Scientist: The target is a Pseudomonas protein containing an antitoxin Xre/MbcA/ParS-like toxin-binding domain: MAKPHARPVHRQSGASLLRSTLSPDQHDRYLEVLDAAKSLFGGDLDAALHWLSCPLKAFGGKAPAAMVTTRLETDTAIELIRRLEHGFVA

The starting antibody Fv is: VH: QVQLVQSGAEVKKPGASVKVSCKASGYTFTKYAIHWVRQAPGQGLEWMGYIRPSTGGTNYHQNFKDRVTMTRDTSISTAYMELSRLRSDDTAVYYCARDLEMYGITLGFDPWGQGTTVTVSS VL: DIVMSQSPSSLSASVGDRVTITCKSSQSVYLSFYDENVLAWYQQKPGKSPKLLIYWADNRASGVPDRFSGSGSGTDFTLTISSLQPEDFATYYCQQFGNGPTFGQGTKLEIK

This is the structural model for those sequences.
Amino acid sequence: MAKPHARPVHRQSGASLLRSTLSPDQHDRYLEVLDAAKSLFGGDLDAALHWLSCPLKAFGGKAPAAMVTTRLETDTAIELIRRLEHGFVA
Amino acid sequence: QVQLVQSGAEVKKPGASVKVSCKASGYTFTKYAIHWVRQAPGQGLEWMGYIRPSTGGTNYHQNFKDRVTMTRDTSISTAYMELSRLRSDDTAVYYCARDLEMYGITLGFDPWGQGTTVTVSS
Amino acid sequence: DIVMSQSPSSLSASVGDRVTITCKSSQSVYLSFYDENVLAWYQQKPGKSPKLLIYWADNRASGVPDRFSGSGSGTDFTLTISSLQPEDFATYYCQQFGNGPTFGQGTKLEIK
């Protein structure tokens, strides 16, 4: 899977909900995932944000933006992003 | 009061390196990215990159990625920008600026440091 | 990189004049995820660092007088000073955040 669809057709409600409920640690982990996604999309913030909001099978139906509950989850999300960015099967 | 205070002016020779510091106060240093922007004499503003202080993660503009290193020391709320292999066209005022964010999205840069003049001359 | 082009490069105006500065981007700076245009305006006086005036195209930053306003969307943006004051002598820059931050080349405003 190279890159996800750049723009969902509908709402951004997931990102709004996450902003209101994150603990300080979860917020920091979200920013790590956001920074990694921005790199994946070559700095394209809109594409990164849309991708972060889309549920993925690789995360058991969670959006990448929701992979912030534990350090392990976040590391899993960042590792997938890096594999997608580099085209690497490790 | 939120402010960024930078290190003093530097005079360097071509081929040397310069490291500029940027000390933050009046807010939680680890919660906002720090950007670096330079301005050559009589010229406009050129974005160089940012560092996220909580993780140390960086993002560099392509023009600088092979010569710039951005770091931080969270124990003293200070960000650093080091530019290596200096040449005369690196003469500029170098600014740090806080990424003012709402919901993880930049509004703009606020505040800016006072600037550090770096002069590269033979 | 998204290229930001400002017009005019410089202008002279009298106190009390309405001044309009434009900024055009080579690509849309519309962030569809938030329905916002991620564009800022800055004021820089000689020897000083830039000061944020407008964020997200049309929102005034804290402490900015209401004579400053921003408008536009997509690729075309305008900064307006409704009644020019002597302290408004400065260079003005637009900046986008949609794909790696880039700045316009600046507009120098001189007061007659």
């Amino acid at each position: 899977m190279a890159k996800p669809h750049a723009r969902p057709v509908h709402r951004q409600s997931g990102a709004s909900l996450l902003r209101s409920t994150l603990s300080p640690d979860q917020h920091d982990r979200y920013l790590e995932v956001l920074d990694a996604a921005k790199s994946l999309f070559g700095g394209d913030l809109d594409a990164a944000l849309h991708w972060l909001s889309c549920p993925l099978k690789a995360f058991g139906g969670k959006a990448p933006a929701a992979m912030v509950t534990t350090r392990l989850e976040t590391d899993t999300a960042i590792e997938l992003i890096r594999r997608l960015e580099h085209g690497f099967v490790a | 009061q939120v402010q960024l205070v930078q290190s003093g002016a530097e005079v360097k020779k071509p081929g040397a390196s310069v490291k500029v510091s940027c000390k933050a106060s009046g807010y939680t240093f680890t919660k906002y990215a720090i950007h670096w922007v330079r301005q050559a004499p009589g010229q406009g503003l050129e974005w160089m990159g940012y560092i996220r202080p909580s993780t140390g993660g960086t993002n560099y503009h392509q023009n600088f990625k092979d010569r710039v290193t951005m770091t931080r020391d969270t124990s003293i709320s200070t960000a650093y920008m080091e530019l290596s292999r200096l040449r005369s066209d690196d003469t500029a005022v170098y600014y740090c600026a806080r990424d003012l964010e709402m919901y993880g999205i930049t509004l703009g840069f606020d505040p800016w440091g006072q600037g550090t003049t770096v002069t590269v001359s033979s | 990189d998204i290229v930001m082009s400002q017009s005019p490069s410089s202008l002279s105006a009298s106190v009390g004049d309405r001044v309009t500065i434009t900024c055009k981007s080579s690509q849309s700076v519309y962030l569809s995820f938030y329905d916002e245009n991620v564009l800022a305006w800055y004021q820089q006086k000689p020897g000083k660092s830039p000061k944020l005036l407008i964020y997200w195209a049309d929102n005034r930053a804290s402490g900015v007088p209401d004579r400053f306003s921003g408008s536009g969307s997509g690729t075309d943006f305008t900064l307006t000073i409704s009644s020019l004051q002597p302290e408004d002598f400065a260079t003005y820059y637009c900046q986008q955040f949609g794909n790696g931050p880039t700045f316009g080349q600046g507009t120098k405003l001189e007061i007659k």

How does it sit?

Colleague: All structures and binding effects here come from a prediction model, not from experiments. Numbering is sequential along each chain. Heavy-chain Arg52 forms a salt bridge with target Asp35, and heavy-chain Ile105 rests against target Leu45 and Leu49. Light-chain CDR-L1 and CDR-L3 lie along the target from Gly43 to Ser53.

Scientist: What does light-chain Gly98 to Tyr do in CDR-L3?

Colleague: The glycine shares a backbone hydrogen bond with target Leu45. With tyrosine, predicted affinity increases, and this becomes the parent sequence. In a shifted pose, the ring covers target Asp44, Leu45 and Asp46, with hydrogen bonds to Asp44 and the Asp46 backbone. It probably fills space that glycine leaves empty.

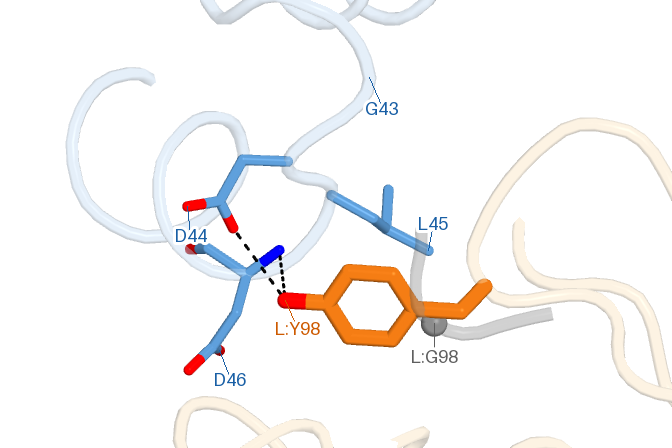
Light-chain Gly98 to Tyr beside target Asp44, Leu45 and Asp46, with the old residue gray, the new orange and the target blue. The close-ups each come from a single predicted structure, whose polar contacts are dashed; the discussion ignores those that don't recur across predictions.

Scientist: And light-chain Phe33 to Asn, in CDR-L1?

Colleague: The ring touches target Ala15, Leu18, Leu49, His50 and Ser53. This design is much less likely to bind, by the model. No reliable pose emerges, perhaps because a small polar group cannot cover that partly hydrophobic surface.

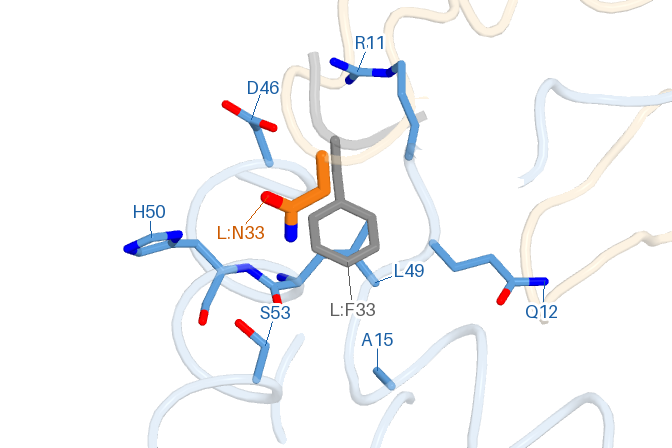
Light-chain Phe33 to Asn near target Leu49, His50 and Ser53.

Scientist: What about light-chain Tyr98 to Leu?

Colleague: Tyrosine holds target Asp44 through Asp46, and without it predicted affinity decreases. Leucine finds no lasting contact and the pose moves, suggesting that hydrophobicity alone is insufficient here.

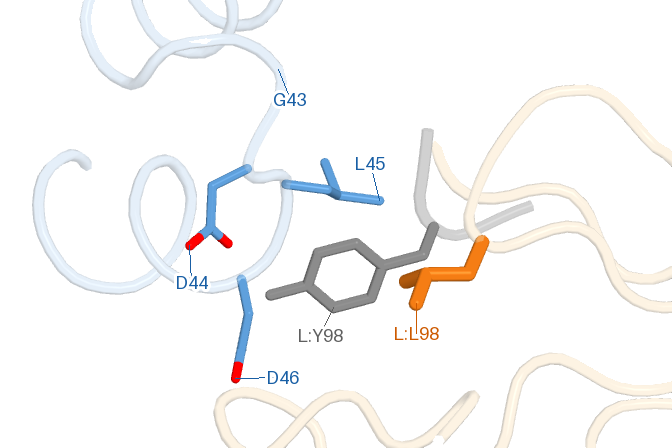
Light-chain Tyr98 to Leu beside target Asp44 through Asp46.

Scientist: Light-chain Ser32 to Arg?

Colleague: Serine hydrogen-bonds to target Asp46 and His50. The mutation is computed to be unfavorable. Arginine gains a salt bridge to Asp46 but loses the His50 bond, and light-chain Phe33 loses its backbone bonds to both. The long side chain seems to unseat the loop.

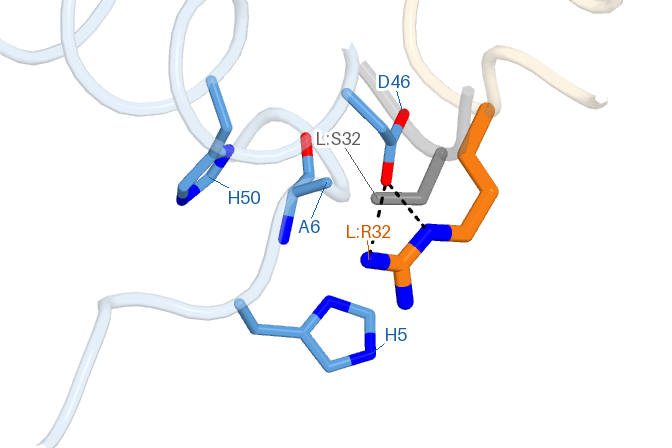
Light-chain Ser32 to Arg near target Asp46 and His50.

Scientist: How about heavy-chain Leu100 to Ile, with light-chain Tyr55 to His and Asp58 to Ser?

Colleague: They sit in CDR-H3, the framework and CDR-L2, respectively, and none consistently touches the target. The design is expected to be a stronger binder, so all three carry forward. The pose shifts, but the new residues also lack steady contacts, leaving the gain unexplained and no single mutation to credit.

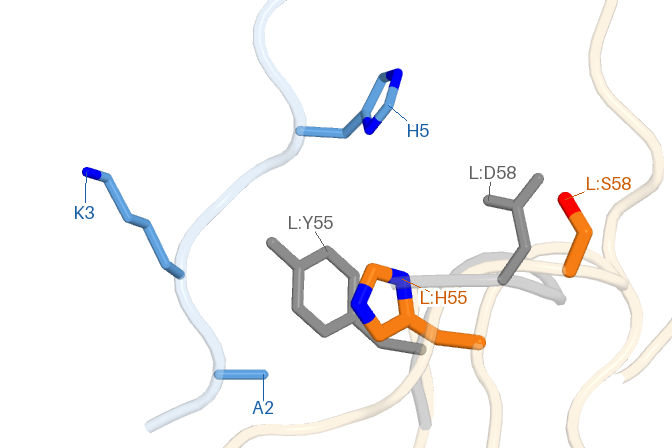
Light-chain Tyr55 to His and Asp58 to Ser, with target Ala2, Lys3 and His5.

Scientist: What happens with heavy-chain Arg52 to Tyr, in CDR-H2?

Colleague: Arginine lies against target Leu31 and pairs with target Asp35. Predicted affinity decreases sharply. The model cannot place the antibody with confidence, plausibly because tyrosine cannot supply the salt bridge.

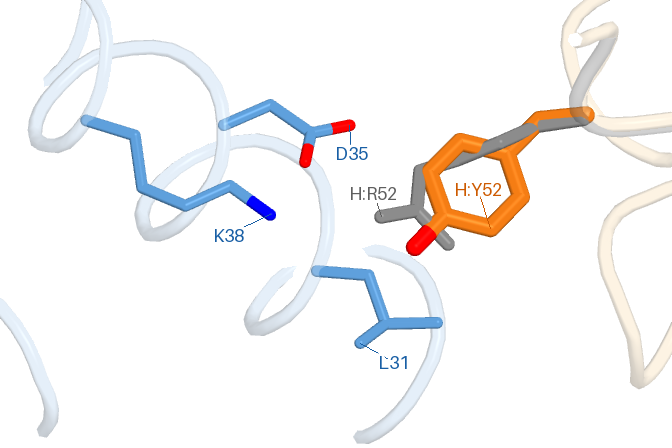
Heavy-chain Arg52 to Tyr, overlaid on the parent pose, near target Leu31 and Asp35.

Scientist: And heavy-chain Arg52 to Asn?

Colleague: The same contacts are at stake, and the result is computed to be strongly unfavorable. Asparagine makes no stable contact, and heavy-chain Tyr103 leaves target Arg19 as the pose shifts. A short, neutral amide apparently cannot replace arginine's reach and charge.

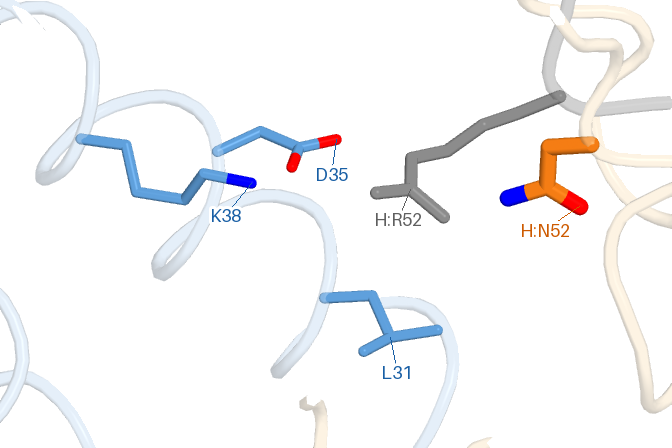
Heavy-chain Arg52 to Asn near target Leu31 and Asp35.

Scientist: What of heavy-chain Ile100 to Phe and Ile105 to Leu, with light-chain Tyr30 to Asn?

Colleague: Ile100 has no steady partner, Ile105 meets target Leu45 and Leu49, and Tyr30 grazes target Asp46. A much weaker binder is expected. Leu105 only brushes those leucines, and light-chain Tyr98 loses target Leu45 and its bond to the Asp46 backbone. Looser packing may be responsible, though no mutation is isolated.

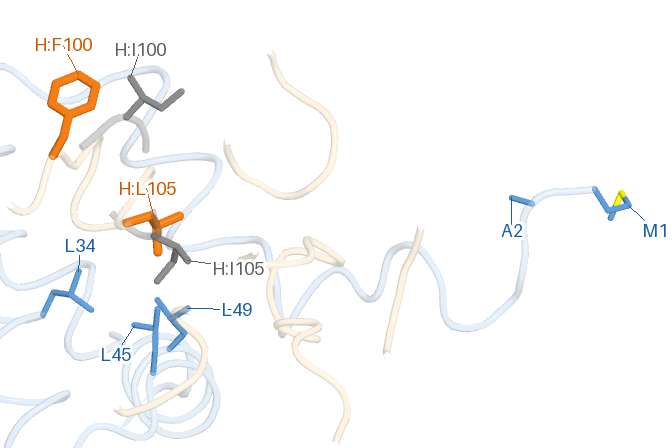
Heavy-chain Ile105 to Leu and Ile100 to Phe, with target Leu34, Leu45 and Leu49.

Scientist: Heavy-chain Lys31 to Ser, in CDR-H1?

Colleague: The lysine has no regular contact with the target. By the model, this design is more likely to bind, and it becomes the parent sequence. The pose shifts, but serine has no partner either, so the contacts offer no explanation.

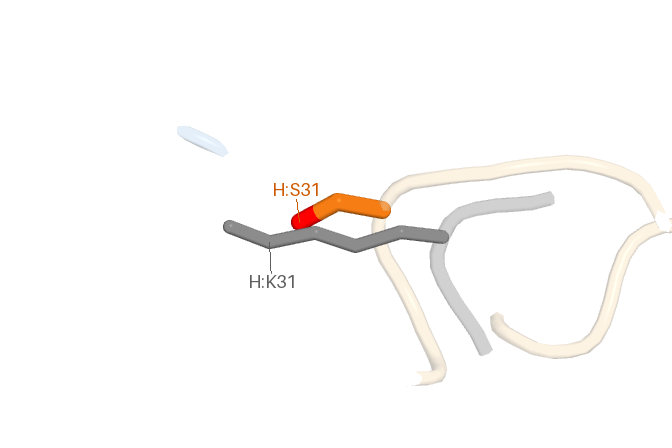
Heavy-chain Lys31 to Ser, with no target residue close enough to draw.

Scientist: How about heavy-chain Ile105 to Trp, with light-chain Leu31 to Met and Tyr98 to Lys?

Colleague: Together the original residues cover target Asp44, Leu45, Asp46 and Leu49. Predicted affinity decreases greatly. Trp105 keeps both leucines and adds target Ala15, but Met31 loses Leu49, and Lys98 makes only a backbone bond to Leu45. Losing the tyrosine probably contributes, though its share is unknown.

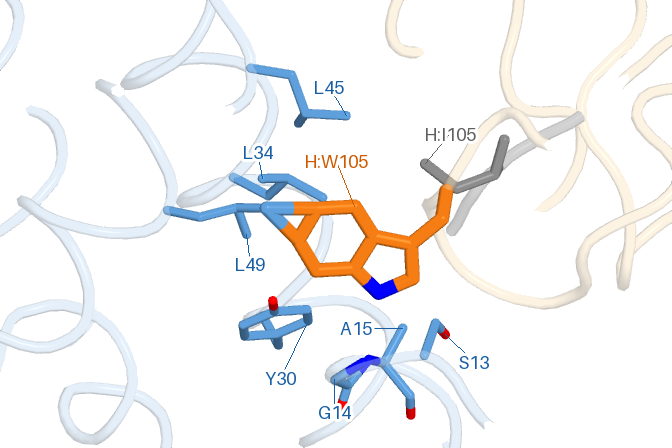
Heavy-chain Ile105 to Trp near target Ala15, Leu45 and Leu49.

Scientist: And heavy-chain Glu101 to Gln, in CDR-H3?

Colleague: Glutamate hydrogen-bonds to target His27. The variant is expected to be a weaker binder. Glutamine loses that bond and merely skims target Leu31, so the histidine may prefer a charged acceptor.

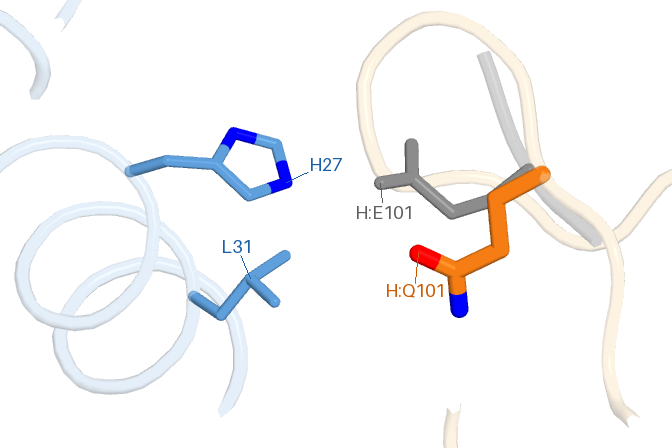
Heavy-chain Glu101 to Gln near target His27 and Leu31.

Scientist: Light-chain Phe33 to Glu?

Colleague: The ring lies against target Leu49, His50 and Ser53. Replacing it is computed to be highly unfavorable, and no dependable pose results. As with asparagine, lost aromatic packing is the likely cause, and target Asp46 may also repel the acid.

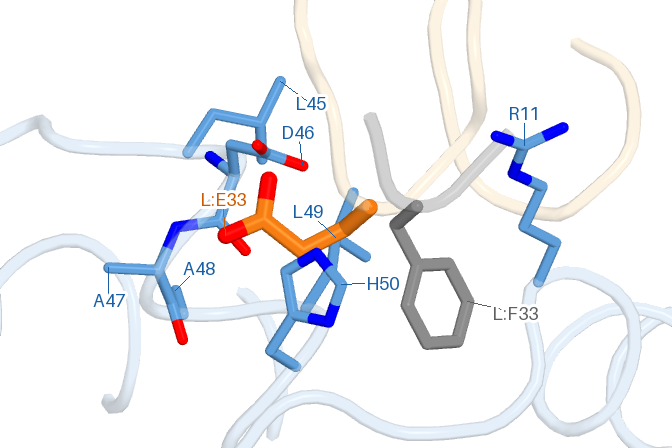
Light-chain Phe33 to Glu, overlaid on the parent pose, near target Asp46, Leu49 and His50.

Scientist: What does light-chain Tyr98 to Asn do?

Colleague: Tyrosine provides packing and hydrogen bonds along target Asp44 through Asp46. The model makes this design less likely to bind. Asparagine only grazes target Gly43 and Leu45, and light-chain Leu31 loses target Leu49. Polarity without the ring seems insufficient too.

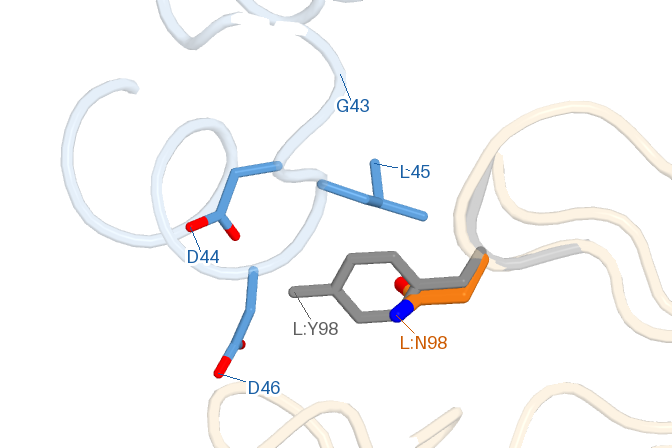
Light-chain Tyr98 to Asn beside target Gly43 through Asp46.

Scientist: And heavy-chain Met102 to Tyr, in CDR-H3?

Colleague: Methionine just brushes target Leu18. Predicted affinity increases, and the mutation joins the parent sequence. Tyrosine settles against target Pro8 and Leu18 and hydrogen-bonds to the backbone of target Ala6. In the shifted pose, heavy-chain Ile100 meets target Leu17, and heavy-chain Tyr103 engages target Ser20 and Thr21. The ring probably helps anchor the loop on the target's N-terminal region.

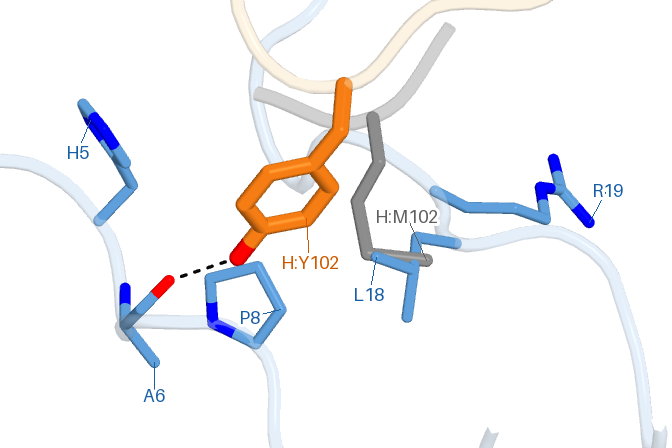
Heavy-chain Met102 to Tyr, with the old binder overlaid on the new pose, near target Ala6, Pro8 and Leu18.

Scientist: Heavy-chain Arg52 to Asp?

Colleague: Arginine still contacts target Leu31 and Asp35. This design is expected to be a far weaker binder, and its placement is uncertain. The salt bridge is again removed, and aspartate would probably repel Asp35.

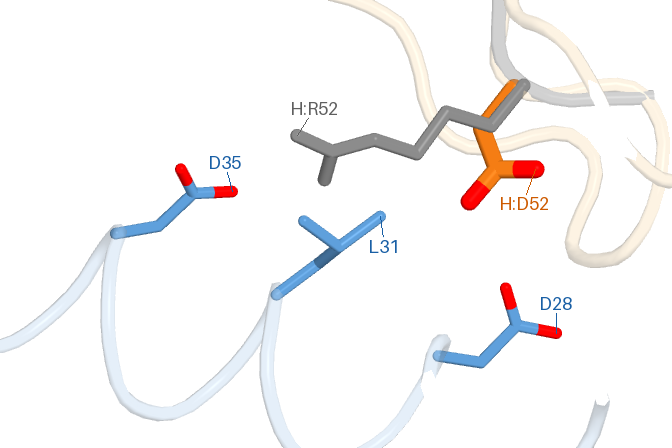
Heavy-chain Arg52 to Asp, overlaid on the parent pose, near target Asp28, Leu31 and Asp35.

Scientist: What about heavy-chain Ile100 to Phe, with light-chain Ser32 to Asp and Phe97 to Tyr?

Colleague: Ile100 touches target Leu17, Ser32 bonds to target Asp46 and His50, and Phe97 grazes target Leu45. Predicted affinity decreases steeply. Asp32 gains a salt bridge to target Arg11 but sits near the like charge of Asp46. Phe100 loses Leu17, Tyr97 still only grazes Leu45, and heavy-chain Tyr102 leaves target Ala6 and Pro8. Repulsion and a displaced CDR-H3 may both contribute.

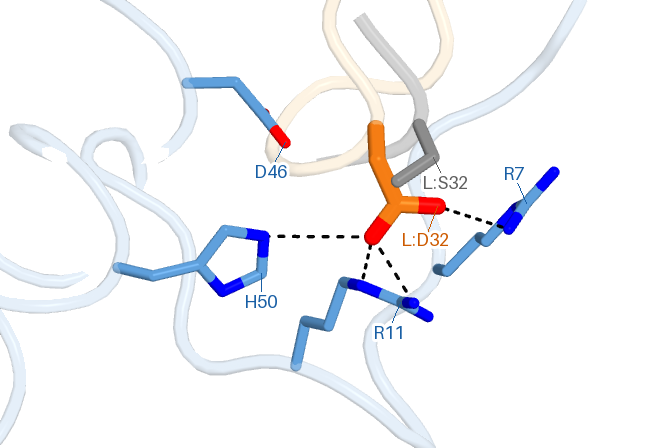
Light-chain Ser32 to Asp, with the old binder overlaid on the new pose, near target Arg11, Asp46 and His50.

Scientist: Which design ranks highest overall?

Colleague: The one with heavy-chain Lys31 to Ser, Leu100 to Ile and Met102 to Tyr, plus light-chain Tyr55 to His, Asp58 to Ser and Gly98 to Tyr. Its interface is confidently modelled, and its predicted affinity is far above that of the start: VH: QVQLVQSGAEVKKPGASVKVSCKASGYTFTSYAIHWVRQAPGQGLEWMGYIRPSTGGTNYHQNFKDRVTMTRDTSISTAYMELSRLRSDDTAVYYCARDIEYYGITLGFDPWGQGTTVTVSS VL: DIVMSQSPSSLSASVGDRVTITCKSSQSVYLSFYDENVLAWYQQKPGKSPKLLIHWASNRASGVPDRFSGSGSGTDFTLTISSLQPEDFATYYCQQFYNGPTFGQGTKLEIK

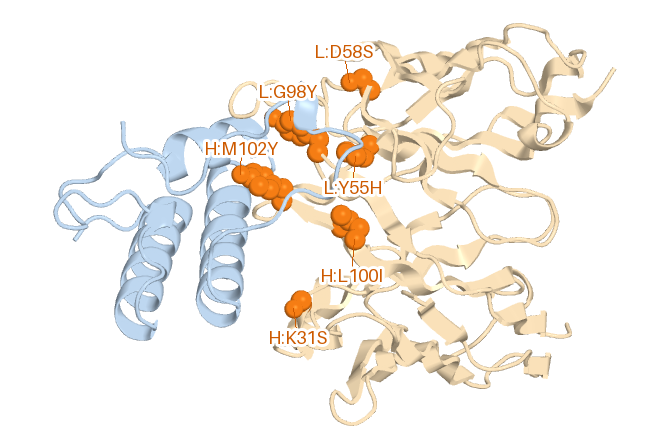
The final complex, with the target pale blue, the binder pale orange and side chains that differ from the start as orange spheres.

Scientist: So what does this target want from a binder?

Colleague: The predictions favor aromatic and hydrophobic cover around target Leu45 and Leu49, from light-chain Leu31, Phe33 and Tyr98 and heavy-chain Ile105. Tyrosine, which both packs and hydrogen-bonds, also suits heavy-chain position 102. For polar partners, they favor positive heavy-chain Arg52 at target Asp35, acidic heavy-chain Glu101 at target His27, and small, neutral light-chain Ser32 at target Asp46 and His50. They argue against removing that arginine, making light-chain position 33 polar, shrinking light-chain Tyr98, or gaining a salt bridge at the cost of neighboring contacts.